Editing an 86-residue minibinder against an Lrp/AsnC ligand binding domain protein

The surface this binder covers is mostly greasy, with a few charges at its edges. It is built from the start of the target chain, one face of a helix, and a β-strand that runs on into a loop. The target is an Lrp/AsnC ligand binding domain-containing protein from Methylophilus, and the sequence shown may be only one domain of it. Both the complex structures and the effects of the edits were computed; nothing here was measured.

Target sequence: MMTCIMLVNAERQQMATVAETLASLAQVTEVYSVSGQYDLVAVIQVTGPEALSALVTHQLAAISGIVRTETMLSLRSYRKQDLDAMFDIGSS

Starting binder: NPPVAAAPGNNVVLRRYVEDEDEEEYENYVFLIYDAETDEVLAGIPAEEWRKVMEMLEEFGSVTVLIDGRRFEFWLEDGPIYVRRL

A model of the two together, with the target as the first chain:
């Protein structure tokens, strides 16, 4: 299982539709509207690079309003919820 | 494992970690990324993480990786693997 971070620019008038469409994909766990050079950040979970290639080539290419994307492989994640595990929140 | 090389003009160097000293701080890494100007270690890459980088390189020819708040681009070009800091 691999986690990728995708940075997305979308056409101004299609921003919400692009975000909602990305969030509807099975491989996309989170979508954030952000400030800066990119408009959206999508968190992607895939089994491997071939699955990522298929997602990008077929599903993302079919989304109207995406201007450009840049995808990064996330090697490590640091979750604040690991601290909350000490407070017996859903941890067993 | 393909050999690794630094591209001309890059600010970083990727070196295979050689476990021949008491470098306990880095023993879980197979590669280290150094700042080319300061020779400071910016990041280390464990074998499990390097395997993922290699899988992405084999599929796409390049990959951008986020490590310790820094972005690094790895790519294959006629044999060796190159790295640069973005």

On the target, Met1 and Met2 sit beside helix residues Pro49, Glu50, Leu52 and Ser53. The strand from Glu70 to Ser74 leads into Leu75, Arg76, Ser77 and Tyr78. The starting binder lays its helix 1 (Glu49 to Phe60) over the methionines, the target helix and Leu75. Its strand 4 (Val63 to Ile67) runs beside the target strand and shares backbone hydrogen bonds with Leu73. Each candidate below was built on the reference, meaning the best design up to that point.

1. The first candidate carried two edits on binder helix 1, Glu55→Ala/Glu59→Tyr. Glu55 had rested on the target's Pro49. Glu59 had touched Pro49, Glu50 and Ser53, with its negative charge close to that of Glu50. Predicted affinity rose sharply, and this candidate became the reference. Ala55 still met Pro49, and Tyr59 covered the same three target residues without the clash of like charges. Relief of that repulsion is a likely contributor, but the edits came together and the gain can't be divided between them. Binder Leu66 also picked up a backbone hydrogen bond with target Leu75.

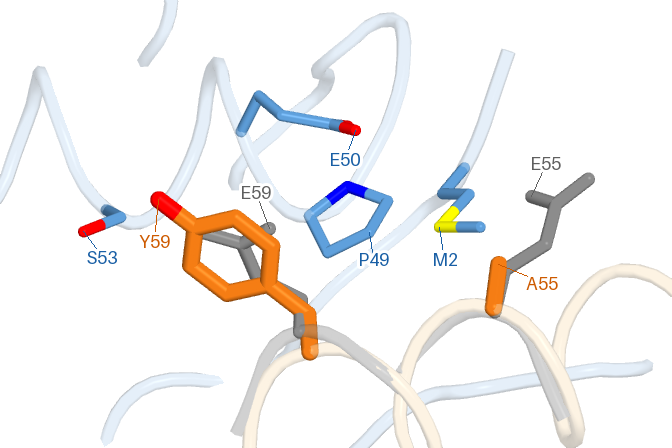
Close-up of Glu59→Tyr and Glu55→Ala, with the old side chains in gray, the new ones in orange, and target residues Met2, Pro49, Glu50 and Ser53 in blue. Only one of the repeated predictions is pictured each time, with dashes for its possible hydrogen bonds; a bond that most other predictions lack is treated as absent in the text.

2. Next came Lys52→Met, also on helix 1. Lys52 had lain against the target's Met2 and Leu75, and its side chain had hydrogen-bonded to the backbone of Met1. Predicted affinity fell, so the reference stayed as it was. Met52 kept both greasy contacts but had no way to make the hydrogen bond, and that loss probably explains the drop.

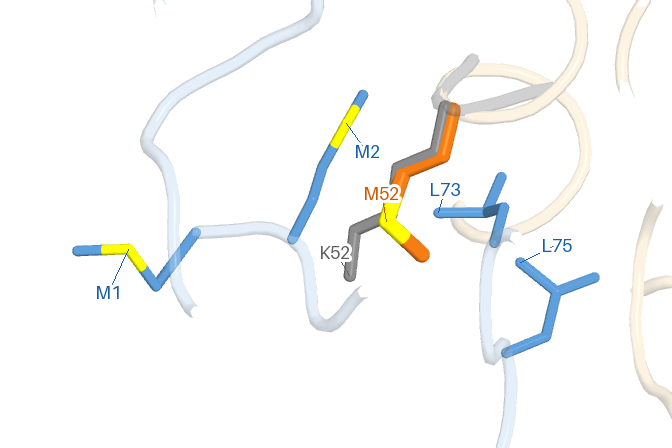
Close-up of Lys52→Met, with target residues Met1, Met2, Leu73 and Leu75.

3. In strand 4, the edit was Leu66→Ile. Leu66 had been tied to target Leu73 and Leu75 through its backbone. The candidate lost predicted affinity and was dropped. Ile66 kept both backbone hydrogen bonds and even touched Ser74, while neighboring Val65 gained contact with Leu73. The listed contacts therefore don't explain the fall; the different branching of the side chain may fit less well.

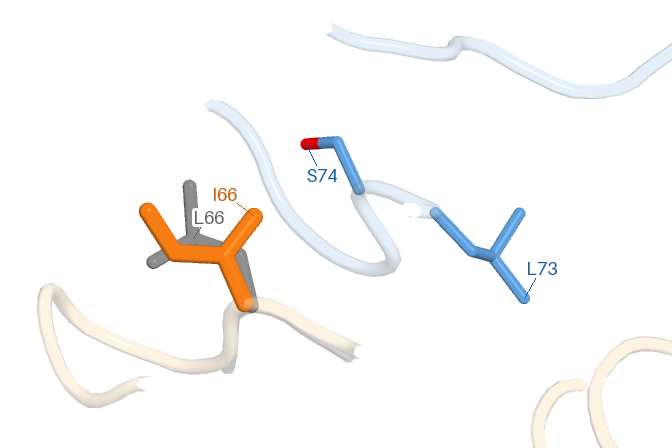
Close-up of Leu66→Ile, with target residues Leu73 and Ser74.

4. Two helix 1 positions changed at once in Val53→Ser/Met56→Ile. Val53 had sat against the target's Leu75, and Met56 against Met2 and Pro49. Predicted affinity fell heavily, and the reference was kept. The model could not place this variant reliably, so there are no new contacts to read. A polar serine facing Leu75 is a plausible weakness, but the pair doesn't show which edit did the harm.

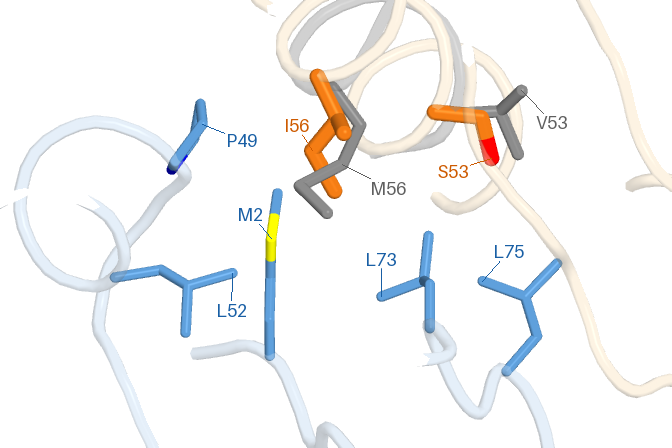
Close-up of Met56→Ile and Val53→Ser, the variant laid onto the earlier design's pose, with target residues Met2, Pro49, Leu52, Leu73 and Leu75.

5. Position 52 came up again with Lys52→Leu. The reference still had the lysine, with its hydrogen bond to the Met1 backbone and its contacts to Met2 and Leu75. This time the drop in predicted affinity was large, and the edit was not kept. No trustworthy placement came out of the model. As with methionine, leucine cannot replace the lysine's hydrogen bond, which is the simplest reading of the loss.

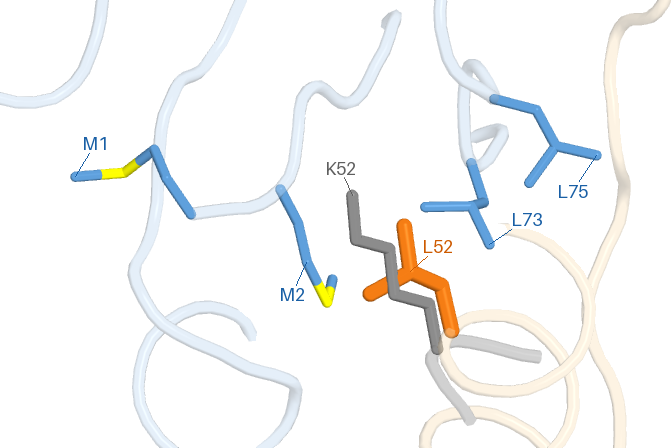
Close-up of Lys52→Leu, with target residues Met1, Met2, Leu73 and Leu75.

6. Arg71→His moved to strand 5 of the binder. In the reference, Arg71 lay against target Met72; in the starting design it had also formed a salt bridge with Glu70. Predicted affinity dropped steeply, leaving the reference unchanged. His71 still touched Met72, but the backbone hydrogen bond between binder Leu66 and target Leu75 was gone. Histidine is shorter and carries less positive charge, so it is probably a poorer partner for nearby Glu70.

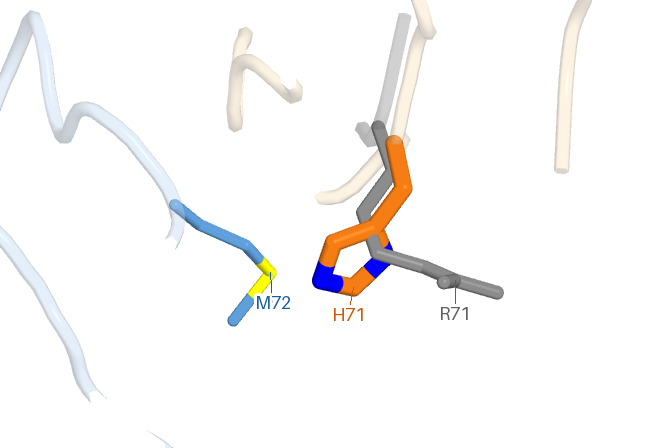
Close-up of Arg71→His, with target residue Met72.

7. Leu66→Ala cut the strand 4 side chain down to a single methyl group. Leu66 was still making its backbone hydrogen bonds to the target's Leu73 and Leu75. The result was a large fall in predicted affinity, and the leucine stayed. The modelled interface was too uncertain to assign contacts. Losing most of a greasy side chain is the likely cause.

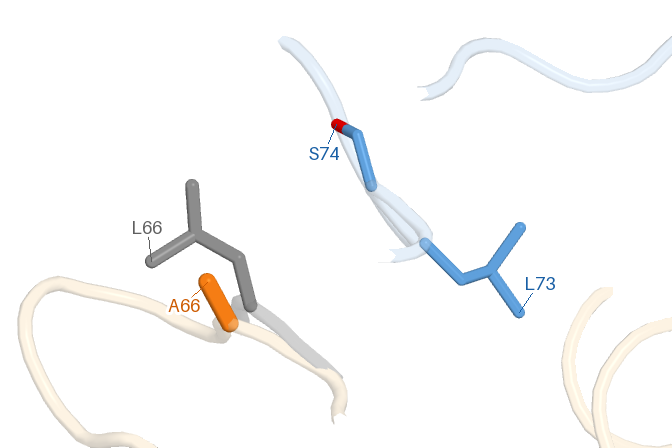
Close-up of Leu66→Ala, with target residues Leu73 and Ser74.

8. Thr64→Pro put a proline into strand 4. Thr64 had touched the target's Met72 and shared a backbone hydrogen bond with Leu73. Predicted affinity rose, and the proline was carried into the new reference. Pro64 kept both interactions, but the whole binder shifted. Gly44 lost its backbone hydrogen bond to Arg76, and Glu49 and Asp68 lost their salt bridges with that same arginine. In exchange, the Glu49 side chain hydrogen-bonded to the Arg76 backbone, and Met56 reached Leu52. That tally doesn't clearly account for the gain.

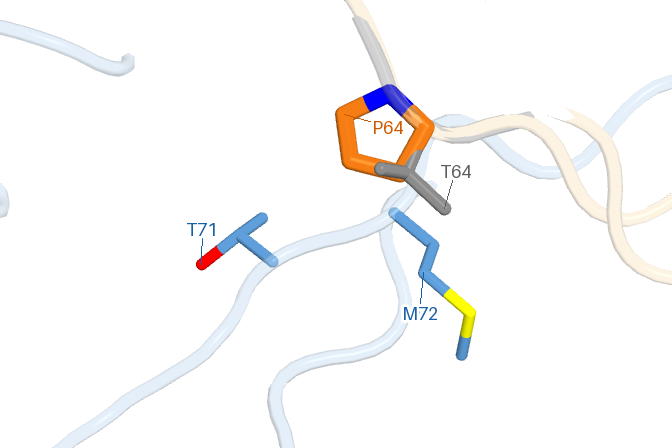
Close-up of Thr64→Pro, the old binder laid onto the new pose, with target residues Thr71 and Met72.

9. At the start of helix 1, the edit was Glu49→Asn. In the new reference, Glu49 touched target Leu75 and Arg76 and hydrogen-bonded to the Arg76 backbone. Predicted affinity fell a long way, and the edit was discarded. The model gave no dependable arrangement for Asn49. Asparagine is shorter and uncharged, so it is likely a weaker match for the arginine.

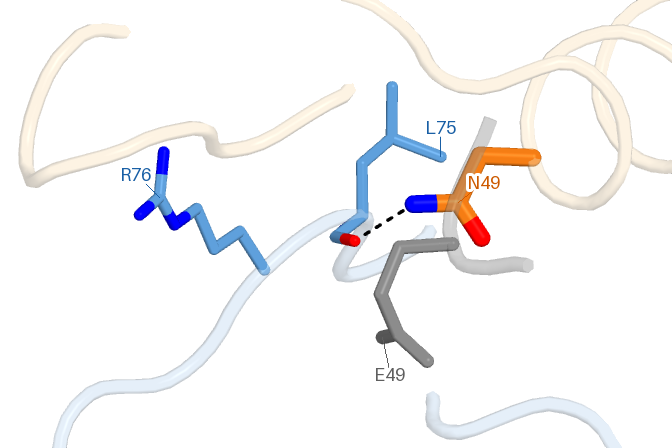
Close-up of Glu49→Asn, with target residues Leu75 and Arg76.

10. Tyr59→Asn tested the tyrosine that had arrived with the first candidate. It was covering Pro49, Glu50 and Ser53 on the target helix. Predicted affinity fell sharply, and Tyr59 was retained. No clear binding arrangement emerged. The small, polar asparagine gives up the broad aromatic surface next to Pro49, which probably matters.

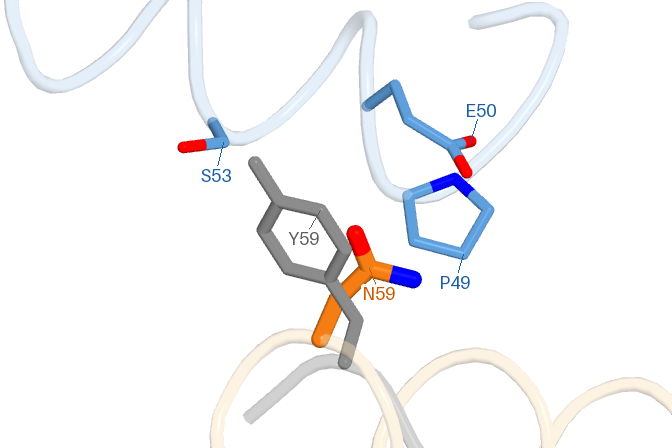
Close-up of Tyr59→Asn, with target residues Pro49, Glu50 and Ser53.

11. Tyr59→Glu put back the residue of the starting design, now in the newer background. The tyrosine's contacts were again Pro49, Glu50 and Ser53. The candidate was predicted to bind far less well, and the reference held. Its placement was unreliable too. Glutamate loses the aromatic ring and brings a negative charge back toward target Glu50, so some repulsion is likely.

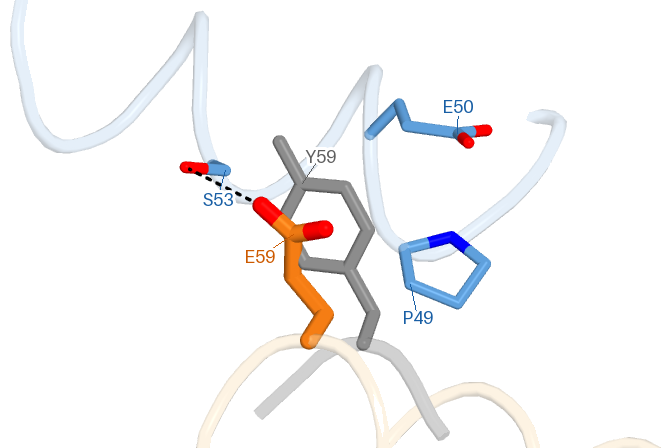
Close-up of Tyr59→Glu, with target residues Pro49, Glu50 and Ser53.

12. One residue further along helix 1, the edit was Phe60→Leu. Phe60 had been in contact with target Pro49, Leu52 and Ser53. Predicted affinity went down by a large margin, and the phenylalanine stayed. The binder shifted, leaving Leu60 only grazing Pro49, and Tyr59 lost Ser53. Gly44, Glu49 and Asp68 regained their earlier bonds to Arg76, though Glu49 gave up its hydrogen bond to that residue's backbone. The smaller side chain probably fills the space over the target helix poorly, and the recovered polar bonds did not make up for it.

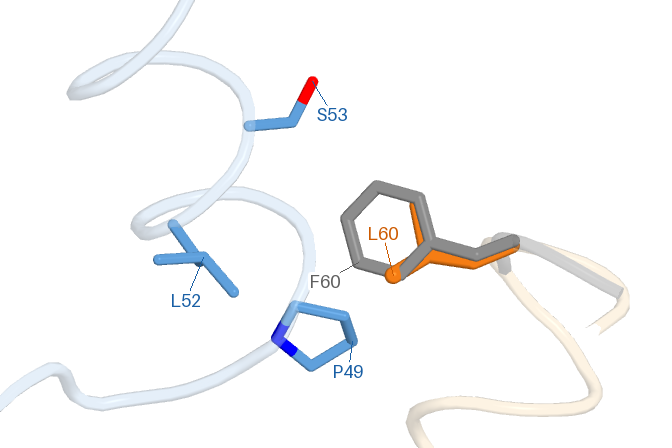
Close-up of Phe60→Leu, with target residues Pro49, Leu52 and Ser53.

13. Met56→Gly removed a side chain from the middle of helix 1. Met56 had been touching four target residues: Met2, Pro49, Leu52 and Leu73. A large loss of predicted affinity followed, and the edit went no further. The model did not settle on a credible interface. Glycine has no side chain to offer this greasy cluster, and it also tends to loosen helices.

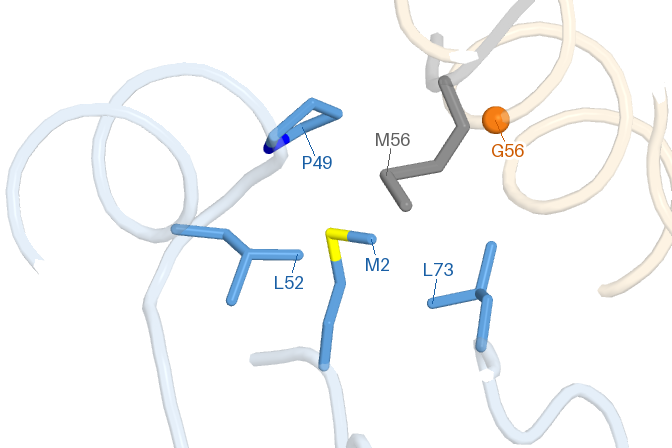
Close-up of Met56→Gly, with target residues Met2, Pro49, Leu52 and Leu73.

14. Val41→Tyr/Glu49→Gln paired a loop edit with one on helix 1. Val41 had no steady contact with the target, while Glu49 touched Leu75 and Arg76 and hydrogen-bonded to the Arg76 backbone. Predicted affinity fell far below that of the reference, which stayed in place. Tyr41 found no steady contact either. The pose shifted, and Gln49 kept only Leu75. Loss of the negative charge near Arg76 may be to blame, though the tyrosine's share can't be separated out.

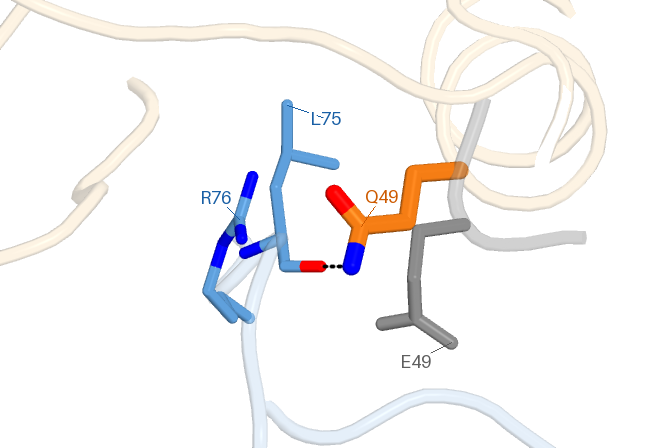
Close-up of Glu49→Gln, with target residues Leu75 and Arg76.

15. Leu66→Val shortened the strand 4 side chain more modestly. Leu66 was holding target Leu73 and Leu75 by backbone hydrogen bonds. The drop in predicted affinity was again large, and the leucine remained. Val66 kept the bond to Leu73 but not the one to Leu75, although Val65 made contact with Leu73. The smaller side chain probably fits less well here.

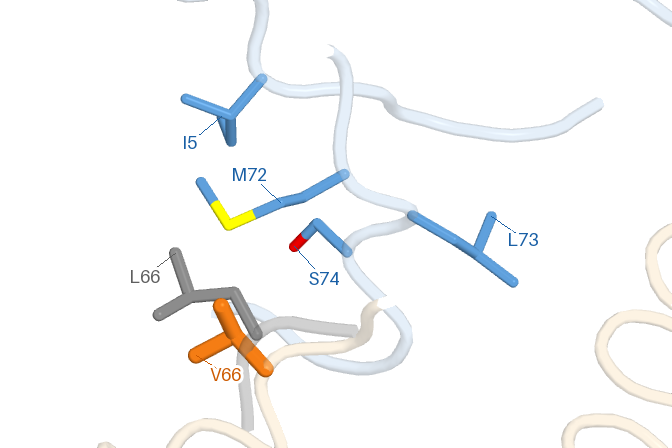
Close-up of Leu66→Val, with target residues Ile5, Met72, Leu73 and Ser74.

16. Ala55→Gln returned to a helix 1 position changed in the first candidate. Ala55 touched only Pro49 on the target. Predicted affinity improved, and Gln55 joined the reference. The new side chain kept Pro49 and also reached Met2. Its extra length, without the charge of the original glutamate, is the likely benefit.

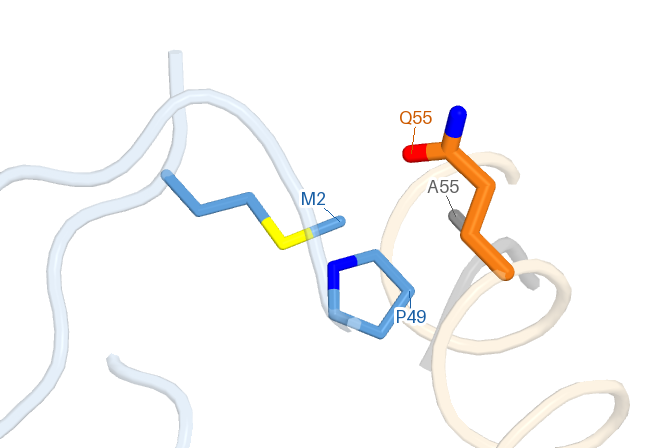
Close-up of Ala55→Gln, with target residues Met2 and Pro49.

17. Val65→Leu enlarged a strand 4 side chain that already rested on target Leu73 and Leu75. Predicted affinity fell steeply, so the valine was kept. Leu65 held both contacts, but the pose moved: Pro46 came away from Tyr78, and Glu49 lost its hydrogen bond to the Arg76 backbone. The bulkier side chain may be too large for this spot.

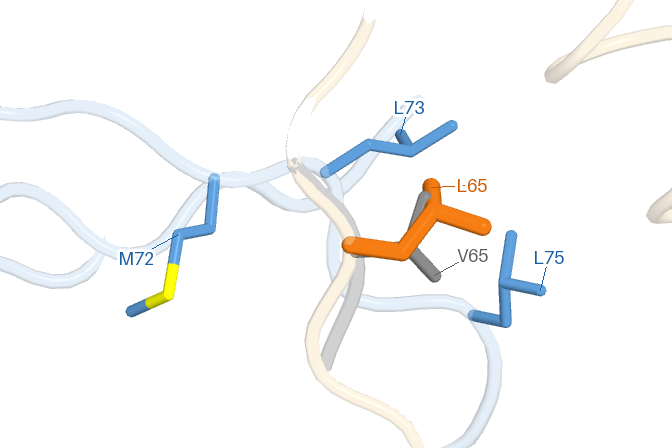
Close-up of Val65→Leu, with target residues Met72, Leu73 and Leu75.

18. Glu49→Asn was tried again, now with Gln55 in the background. Glu49 had the same contacts as before: Leu75, Arg76 and the hydrogen bond to the Arg76 backbone. The outcome was another large fall in predicted affinity, and the edit was rejected. This time Asn49 could be placed, touching Leu75 and hydrogen-bonding to its backbone. The binder shifted, with Asp68 newly engaging Arg76 and Tyr78, while Pro46 lost Tyr78 and Met56 lost Leu52. A shorter, neutral side chain again seems a poor substitute beside Arg76.

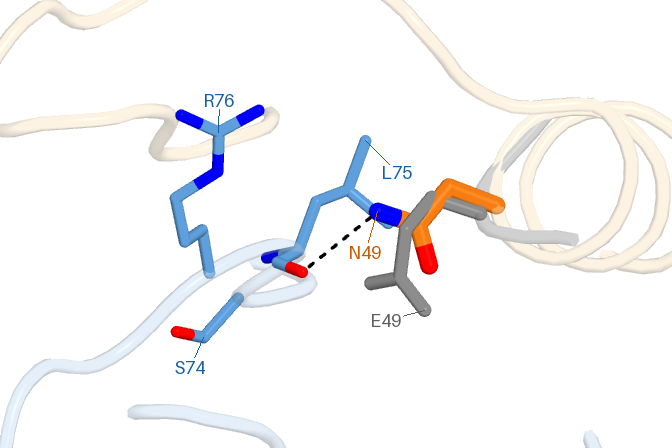
Close-up of Glu49→Asn in the later background, with target residues Ser74, Leu75 and Arg76.

19. Glu49→Arg reversed the charge at that position. The glutamate was still touching Leu75 and Arg76 and bonding to the Arg76 backbone. Predicted affinity fell sharply, and the reference was unchanged. No reliable pose was obtained. Two positive charges facing each other, Arg49 on the binder and Arg76 on the target, would be expected to repel.

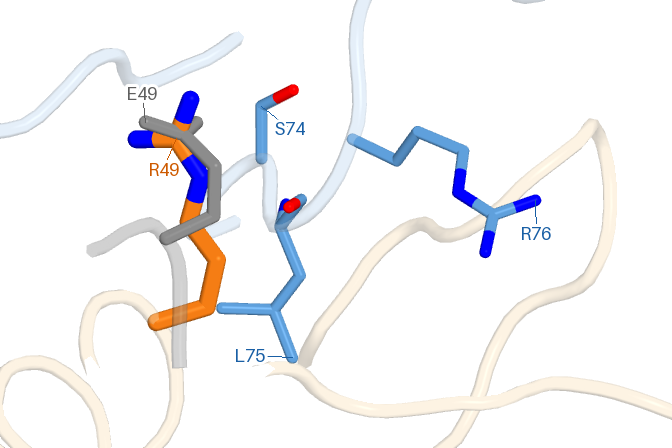
Close-up of Glu49→Arg, with target residues Ser74, Leu75 and Arg76.

The best design overall was therefore the one that took in Gln55. It differs from the start by Glu55→Gln, Glu59→Tyr and Thr64→Pro, and its predicted affinity is far higher.

Best design: NPPVAAAPGNNVVLRRYVEDEDEEEYENYVFLIYDAETDEVLAGIPAEEWRKVMQMLEYFGSVPVLIDGRRFEFWLEDGPIYVRRL

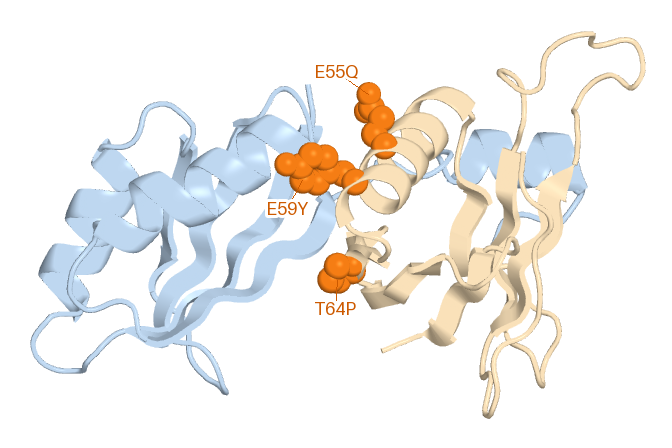
The whole final complex, with the target in pale blue, the binder in pale orange, and the side chains that differ from the start as orange spheres.

What the predictions favor for this target is a greasy helix face with a few well-placed polar groups. Over target Pro49, Leu52 and Ser53, they favor aromatic side chains at binder positions 59 and 60. Position 59 should not carry a negative charge, because Glu50 is close by. Position 56 wants a long, greasy side chain such as methionine to fill the space between Met2, Pro49, Leu52 and Leu73; glycine failed there. Isoleucine was tried only alongside Val53→Ser, so neither of those edits can be judged alone. At position 55, glutamine did better than alanine by reaching Met2.

Near the loop, position 52 favors lysine, which can touch Met2 and Leu75 and still hydrogen-bond to the Met1 backbone. Position 49 favors glutamate beside Arg76: asparagine and arginine both did much worse, as did glutamine, though only in a pair.

Along the strand, keep the backbone pairing with Leu73 and Leu75, and choose side chains by fit. Leucine was preferred at 66 over isoleucine, valine and alanine, and valine over leucine at 65. Proline was favored at 64, for reasons the contacts leave open. Arginine was better than histidine at 71, near Glu70 and Met72. Above all, avoid shrinking the greasy side chains at the center, and avoid placing like charges against Glu50 or Arg76.